Mutating a nanobody against a TubC docking domain protein

The target is a TubC N-terminal docking domain-containing protein from Pseudorhodoferax, possibly just one domain of it. The site is mostly helical and mixes hydrophobic and charged side chains. The binder is a 113-residue nanobody, numbered sequentially along the chain rather than by an antibody scheme.

Target: MTADRVCKLVFDAGMTMHADGAELVLKPAAKLTAELRALLVKHKADLLDFIRQADMLTAETLARAMAVCDRHDDSDQAREDMRREVIETPAHLKADLLEHFRQAYPGPGA

Starting nanobody: DVQLVESGGGLVQPGGSLRLSCAASESLPRILGLAWYRQGPGEQRELVAVILISGVTDYADSVKGRFTISRDNAKNMVYLLMSNLRPEDTAVYYCNRLFRGPWGQGTQVTVSS

Predicted complex (target, then binder):
Amino acid sequence: MTADRVCKLVFDAGMTMHADGAELVLKPAAKLTAELRALLVKHKADLLDFIRQADMLTAETLARAMAVCDRHDDSDQAREDMRREVIETPAHLKADLLEHFRQAYPGPGA
Amino acid sequence: DVQLVESGGGLVQPGGSLRLSCAASESLPRILGLAWYRQGPGEQRELVAVILISGVTDYADSVKGRFTISRDNAKNMVYLLMSNLRPEDTAVYYCNRLFRGPWGQGTQVTVSS
């Protein structure tokens, strides 16, 4: 099973997952089944690598999203909502989101 | 600030179809992702379908091939077309953002013969 597939299962179960150093952090932990926990243990290294790569995509996506907000003179609340949406997009969908911003708002990338 | 109101639920027979609607209080082109969720009796809420601003969709395995999520940015609407419904699809269905803000009342779907 691939790391992106495991990330999808976590998100579909109603949890978020982040990397904190060498650790996977899931919220809320009460939703974690024994089956899903076994997948996380088995794939931990691959998941950390995948999430770290997705975090790098998040940084570029966020920079592009904030530039769009600047062009439209968006309110502070609209900017915060945009940041939250970018950050909370699950790891397995972050590449598609970045590609959207690259295509819709082409340029030097910040 | 975005308010999302679900509608379109009802009672259908197995094999039937329904279209759920989610009306957004703010412009959909500024909302990067929307999702349908559901909660069956005594169950935890689970994700059903996602649609990104790009038009990319993603589905829970249990509904893939039977459900279709779509968005109409001009009308500020997101839809869930449910086909070939099964008794296990019985749930309250919710629309929310990917960061899972406050939940609305949802719309009840009951699949029963």
């Amino acid at each position: 099973m691939t790391a992106d597939r495991v990330c999808k299962l976590v998100f579909d179960a109603g949890m978020t997952m982040h990397a904190d150093g060498a650790e996977l952090v899931l919220k809320p932990a009460a939703k974690l089944t024994a089956e899903l926990r076994a997948l996380l243990v088995k794939h931990k290294a691959d998941l950390l690598d995948f999430i770290r790569q997705a975090d790098m995509l998040t940084a570029e996506t966020l920079a592009r999203a904030m530039a769009v907000c600047d062009r439209h003179d968006d309110s502070d609340q609209a900017r915060e909502d945009m940041r939250r949406e970018v950050i909370e997009t699950p790891a397995h969908l972050k590449a598609d989101l970045l590609e959207h911003f690259r295509q819709a708002y082409p340029g030097p990338g910040a | 600030d975005v308010q999302l109101v679900e509608s379109g639920g009802g009672l259908v027979q197995p094999g039937g179809s329904l279209r759920l609607s989610c009306a957004a209080s703010e412009s959909l082109p500024r909302i990067l992702g929307l999702a349908w969720y559901r909660q069956g009796p005594g169950e935890q809420r689970e994700l059903v379908a996602v649609i990104l601003i790009s038009g990319v969709t993603d589905y829970a395995d249990s509904v893939k091939g039977r459900f279709t999520i779509s968005r109409d940015n001009a009308k500020n609407m997101v839809y869930l077309l449910m086909s070939n419904l099964r008794p296990e699809d019985t749930a309250v269905y919710y629309c929310n953002r990917l960061f899972r803000g406050p939940w609305g009342q949802g719309t009840q779907v009951t699949v029963s013969s």

All structures and binding changes here come from computer prediction, with nothing measured at the bench. Each variant is compared with the template, meaning the best design so far. Mutations are always in the nanobody, and the residues they contact are the target's.

We begin in CDR2 with I53V and S54G. I53 rests against target H100, which S54 only grazes. The variant outperforms the starting design in silico and becomes the template. Both H100 contacts persist, and nanobody L32 now also reaches target V86. Smaller side chains may let the loop settle more comfortably, though either mutation could be responsible.

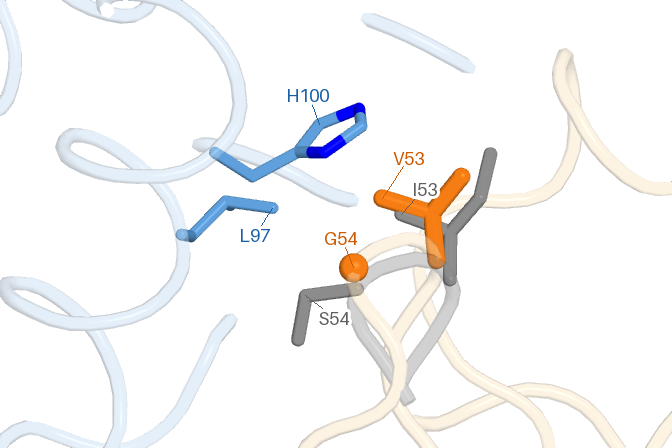
I53V and S54G near target L97 and H100, with old side chains in gray, new ones in orange and target residues in blue. Dashes in these pictures mark polar contacts in a single prediction; only those that persist from model to model count as bonds in the text.

Next come L32N and V56R. L32, in CDR1, nestles among target M82, E85, V86, L97 and F101, with a backbone hydrogen bond to E85, while V56 lies against D96. This one comes out far behind in the prediction. No reliable pose emerges, so there are no new contacts to read. A polar asparagine plausibly suits that largely hydrophobic pocket poorly, but the arginine may contribute.

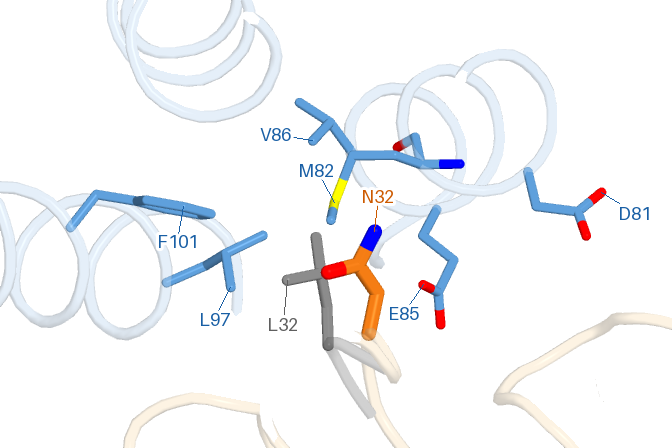
L32N, with the variant overlaid on the earlier design's pose, among target M82, E85, V86, L97 and F101.

P29A, G33S and F99R go in together. P29 has no consistent partner, G33 brushes target E85, and F99 in CDR3 lies along R84, E85 and E88. The combination comes out ahead in the prediction, and all three mutations are carried forward. R99 sits elsewhere, against target F11, and S33 lightly touches E85 and T89. Nanobody D58 gains contacts with H92 and L93, while nanobody R100 loses its hydrogen bond to the F11 backbone. The benefit may come from this broader resettling.

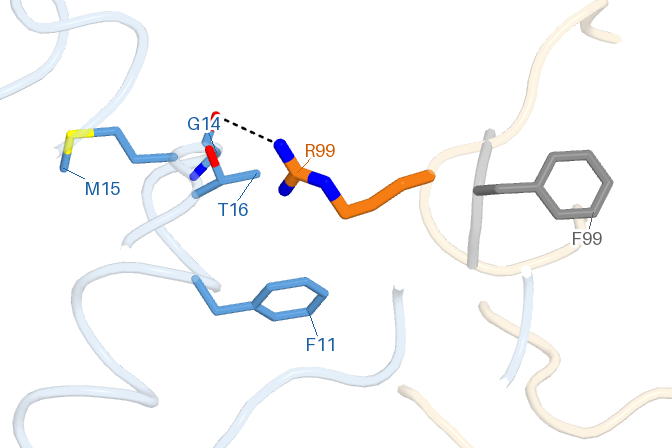
F99R, with the earlier binder overlaid on the new pose, near target F11, G14, M15 and T16.

Now take V56A, D58S and L98T. V56 contacts target D96, and L98 leans on F11 and P90. D58 forms a salt bridge with K8, hydrogen-bonds to H92 and touches L93, although it sits near the like-charged D12. In silico, the variant underperforms. A56 still reaches D96, but S58 retains only L93, and T98 merely skims E88. Giving up both a charge pair and hydrophobic contact probably explains the drop.

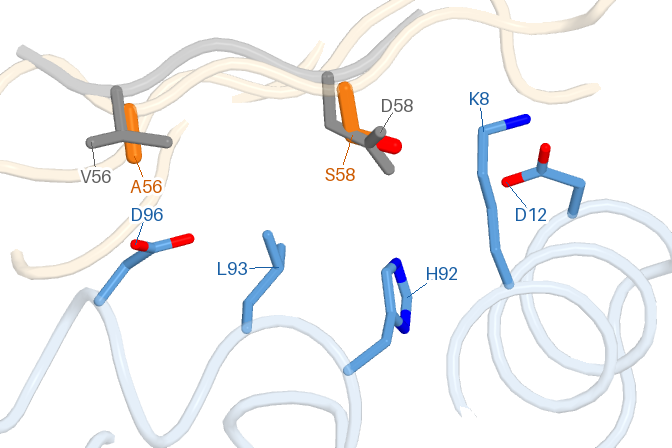
D58S and V56A beside target K8, D12, H92, L93 and D96.

I31V and S33Y alter CDR1, where I31 grazes target E85 and S33 grazes E85 and T89. The pair underperforms by a wide margin in silico. V31 behaves much like isoleucine, and Y33 actually adds packing and a hydrogen bond with T89. The contacts don't explain the loss, though a bulky ring next to nanobody L32 may be hard to accommodate.

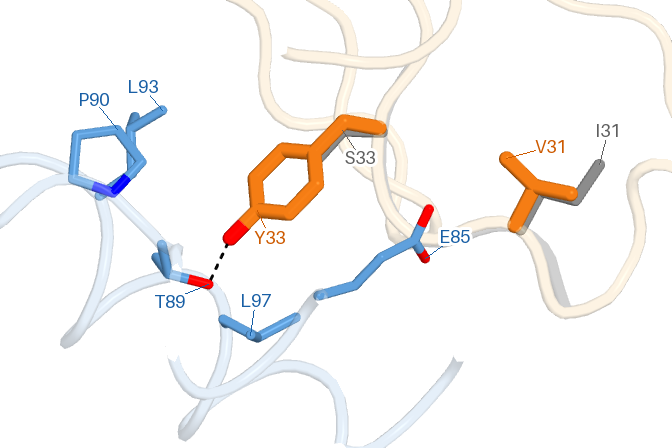
S33Y and I31V near target E85, T89, P90, L93 and L97.

Another variant combines I31V, G54S and D58S. I31 and G54 make only glancing contact with target E85 and H100 respectively, whereas D58 engages K8, H92 and L93. The prediction puts it far behind the template. S54 picks up a hydrogen bond to D96, but S58 hardly reaches K8 or H92. The lost salt bridge is a likely cost, possibly compounded by replacing the glycine.

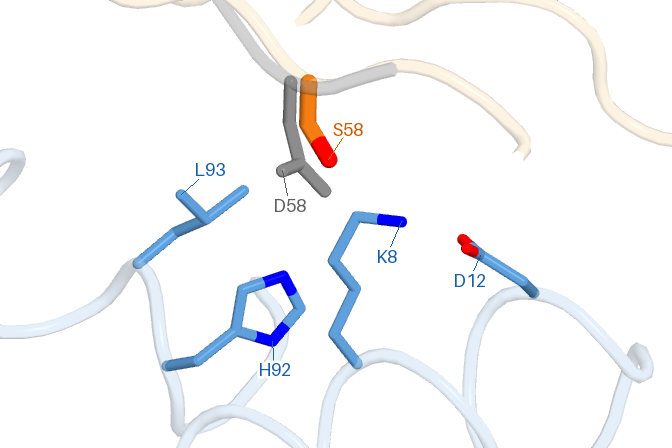
D58S alongside target K8, D12, H92 and L93.

With R30N and D58E, two charged positions change. R30 hydrogen-bonds to target H72 and pairs with D74, and D58 pairs with K8. This variant also comes out far behind in the prediction. N30 leaves its old partners and only brushes M82 and E85. E58 keeps the H92 hydrogen bond but loses the K8 salt bridge while staying near D12. Keeping the charge seems insufficient when the reach changes, although R30N could account for much of the damage.

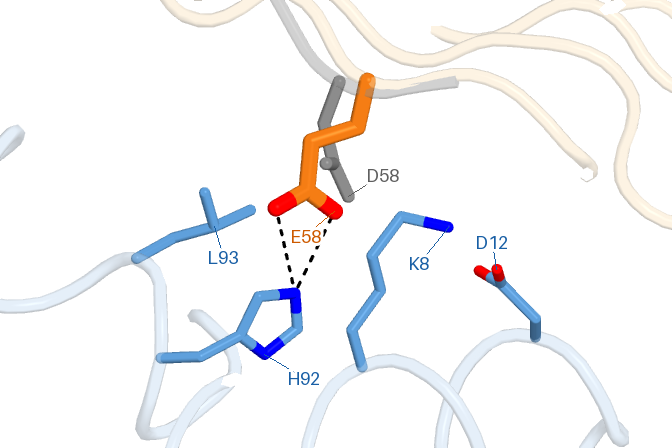
D58E among target K8, D12, H92 and L93.

In CDR3, R97Y and L98N replace an arginine paired with target E85 and a leucine lying against F11 and P90. The variant underperforms heavily in silico. Y97 scarcely meets E85, and N98 turns to E85 in place of its hydrophobic partners. As with L98T, a polar residue leaves F11, and here the lost salt bridge probably adds to the cost.

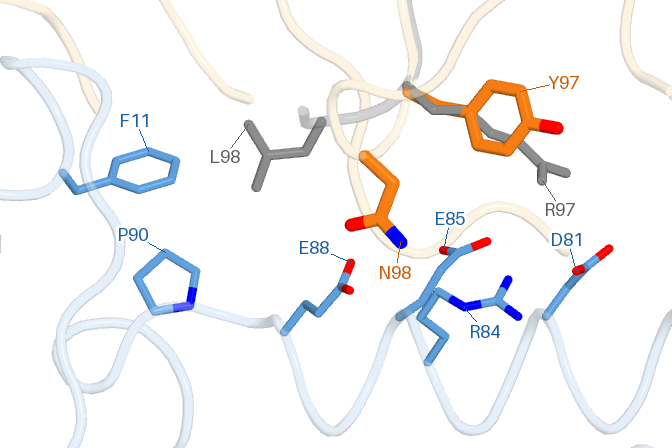
L98N and R97Y near target F11, D81, E85, E88 and P90.

G54S and R99F restore two starting residues. In the template, G54 skims target H100 and R99 lies against F11. Together they come out far behind in the prediction. S54 contacts H100 and F99 contacts F11, so nothing obvious is missing locally, although nanobody L52 loses D96. The result suggests that G54, R99 or both contributed to the earlier gains.

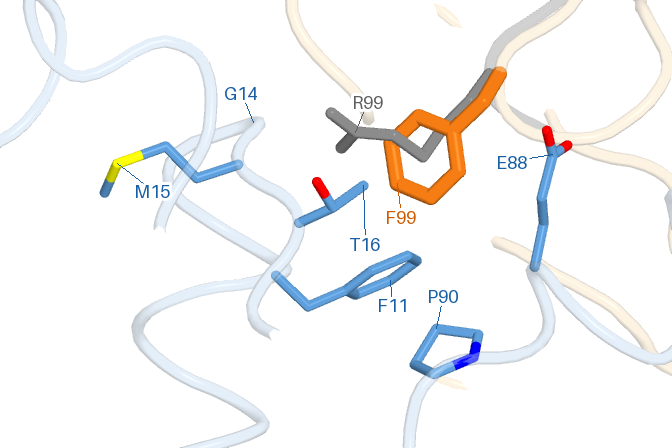
R99F near target F11, G14, M15, T16, E88 and P90.

L28I in CDR1 and G101E in CDR3 change residues with no persistent target contact. The variant outperforms the template in silico and takes its place. Neither new side chain finds a lasting partner, so direct contacts offer no explanation. An effect on loop shape is possible.

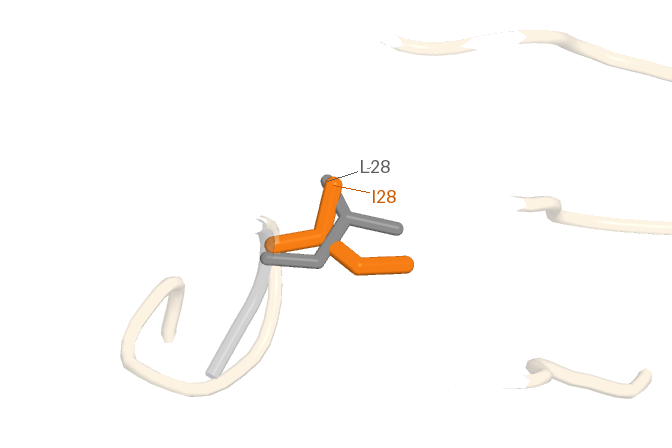
L28I, with no target residue close enough to be drawn.

L32R and S33H involve the leucine in the pocket around target M82, V86, L97 and F101, and the serine beside E85 and T89. In the prediction, this pair lands far behind. R32 leaves the pocket to form salt bridges with D81 and E85, and H33 hydrogen-bonds to E85 and T89. Meanwhile, CDR2 loses contacts with K8, D96 and H100. The new polar interactions apparently cannot make up for a vacated pocket and a shifted pose.

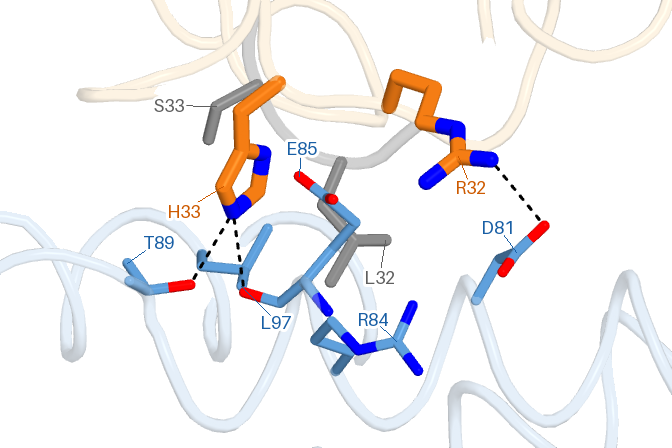
L32R and S33H, with the earlier binder overlaid on the new pose, near target D81, R84, E85, T89 and L97.

Then come L52T, R97K and R99N. L52 rests on target L93 and D96. In the current template, R97 pairs with D81 and E85, and R99 contacts F11 and hydrogen-bonds to the M15 backbone. The variant underperforms in silico. T52 only just reaches L93, K97 keeps E85 but not D81, and N99 has no stable partner. Each replacement is smaller, so lost reach is a reasonable explanation.

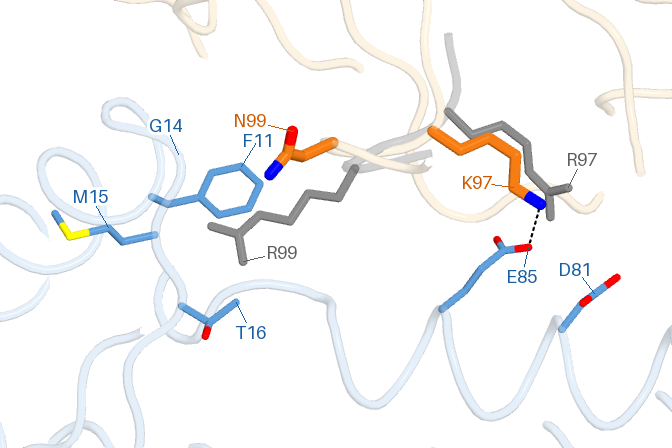
R99N and R97K near target F11, M15, D81 and E85.

V53K is paired with R100S. V53 sits against target H100, while nanobody R100 forms salt bridges with D81 and E88 and lies along R84 despite their shared charge. This comes out behind in the prediction. K53 hydrogen-bonds to H100 and Y105, but S100 makes no lasting contact, and R99 loses its bond to M15. The missing charge pairs probably outweigh whatever the lysine adds.

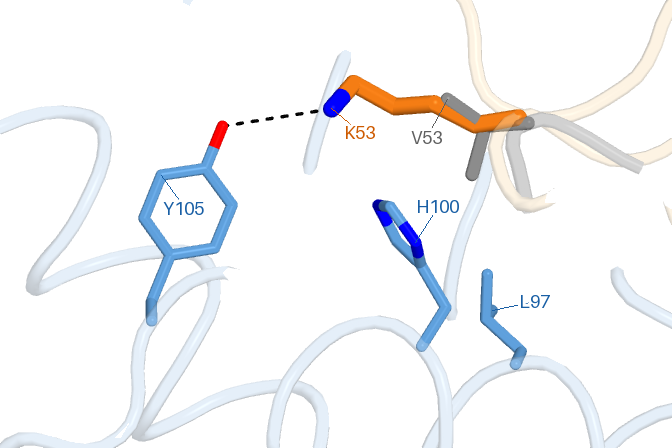
V53K beside target L97, H100 and Y105.

Consider G54R, V56A and R100K. G54 grazes target H100, V56 contacts D96, and R100 spans D81 and E88. The set underperforms badly in silico. R54 gains a salt bridge with D96 and a hydrogen bond to Q103, but A56 pulls away from D96 and K100 loses E88. Elsewhere, nanobody L32 loses V86 and L98 loses F11. The large residue at 54 may push the binder off its hydrophobic contacts, though the other mutations could share the blame.

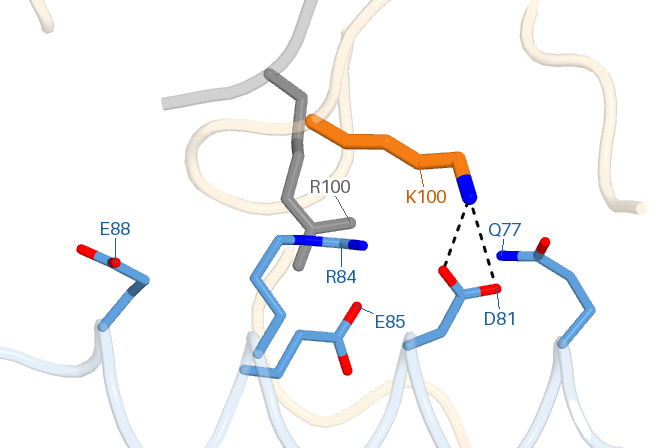
R100K near target D81, R84, E85 and E88.

L32V and V56Y change the sizes of the leucine in the target's pocket and the valine against D96. The prediction places the variant far behind. V32 keeps E85 and L97 but no longer reaches M82, V86 or F101, while Y56 contacts L93 as well as D96. Hydrophobicity alone appears insufficient at 32, with leucine's length also mattering, but the tyrosine's effect cannot be separated out.

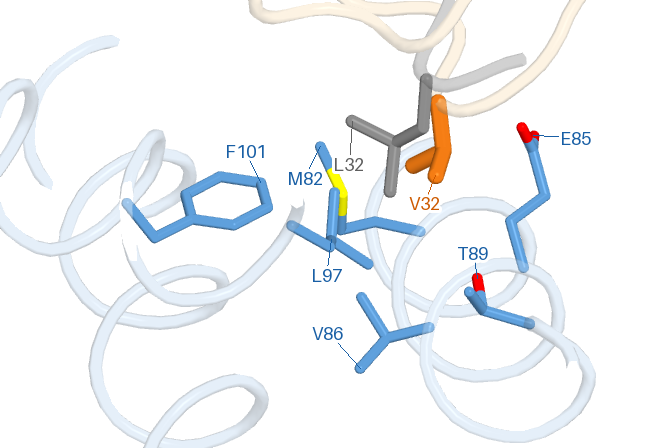
L32V among target M82, E85, V86, L97 and F101.

I31M and D58N replace the isoleucine that skims target E85 and the aspartate bonded to K8 and H92. The variant underperforms the template in silico. M31 remains peripheral. N58 still touches K8 and L93 but has neither the salt bridge nor the hydrogen bond. Since asparagine is about the same size as aspartate, this suggests the charge matters, even with target D12 nearby.

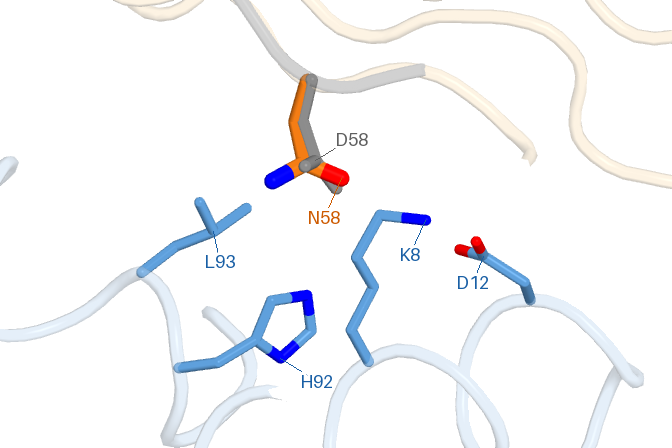
D58N beside target K8, D12, H92 and L93.

R99Y and R100G remove neighboring CDR3 arginines, the first contacting target F11 and M15, the second D81, R84 and E88. The result comes out far behind in the prediction. Y99 moves over to E88, and G100 has no regular partner. The loop likely suffers from losing its hold on both the F11 region and the acidic patch.

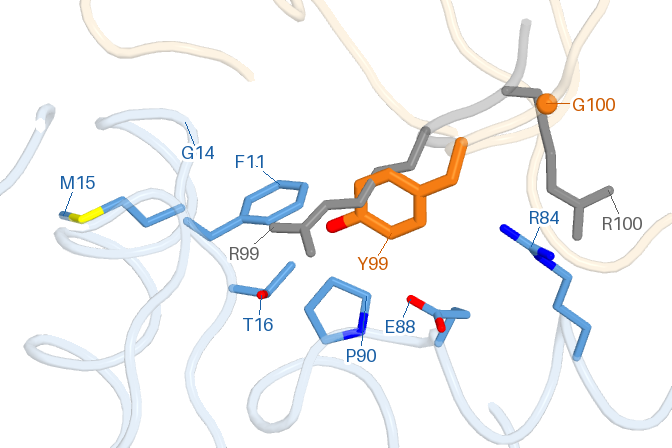
R99Y and R100G near target F11, M15, R84 and E88.

L52R and Y59G affect the leucine against target L93 and D96 and the tyrosine whose backbone hydrogen-bonds to K8. In silico, the variant underperforms by a large margin. R52 keeps L93 and forms a salt bridge with D96, and G59 preserves the backbone bond. However, nanobody V56 loses D96, and D58 loses its K8 packing and H92 hydrogen bond. Either the longer arginine or the more flexible glycine may unsettle CDR2.

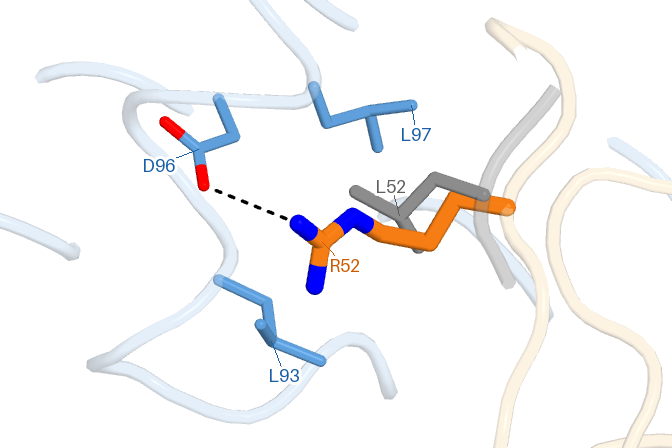
L52R near target L93, D96 and L97.

The best design overall is the template carrying L28I, P29A, G33S, I53V, S54G, F99R and G101E. It far outperforms the starting nanobody in silico, and its interface is predicted with confidence.

Final nanobody: DVQLVESGGGLVQPGGSLRLSCAASESIARILSLAWYRQGPGEQRELVAVILVGGVTDYADSVKGRFTISRDNAKNMVYLLMSNLRPEDTAVYYCNRLRREPWGQGTQVTVSS

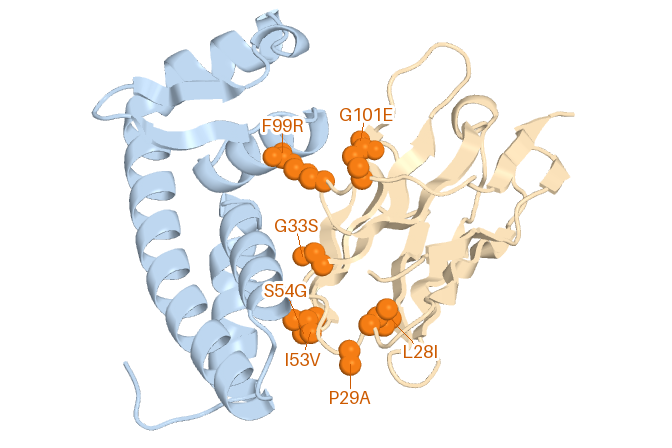
The whole final complex, with the target in pale blue, the nanobody in pale orange and side chains that differ from the start as orange spheres.

So what does this target want? Every variant carries several mutations, so individual preferences are inferences. The predictions favor leucine at nanobody position 32, filling the pocket of target M82, V86, L97 and F101. They also favor leucines at 52, against L93, and at 98, against F11. Around these, they favor aspartate at 58 for target K8 and H92, and arginine at 30 for D74. In CDR3, the preference is for arginines at 97 and 100, facing the acidic D81, E85 and E88, and at 99, reaching F11 and the M15 backbone.

The predictions also favor keeping serine at 33, glycine at 54 and valine at 53 and 56. They argue against shortening the leucines or making them polar, trimming the arginines, or replacing D58, even with glutamate. Be wary of adding bulk to gain a hydrogen bond or salt bridge, since the variants that gain one this way all come out behind.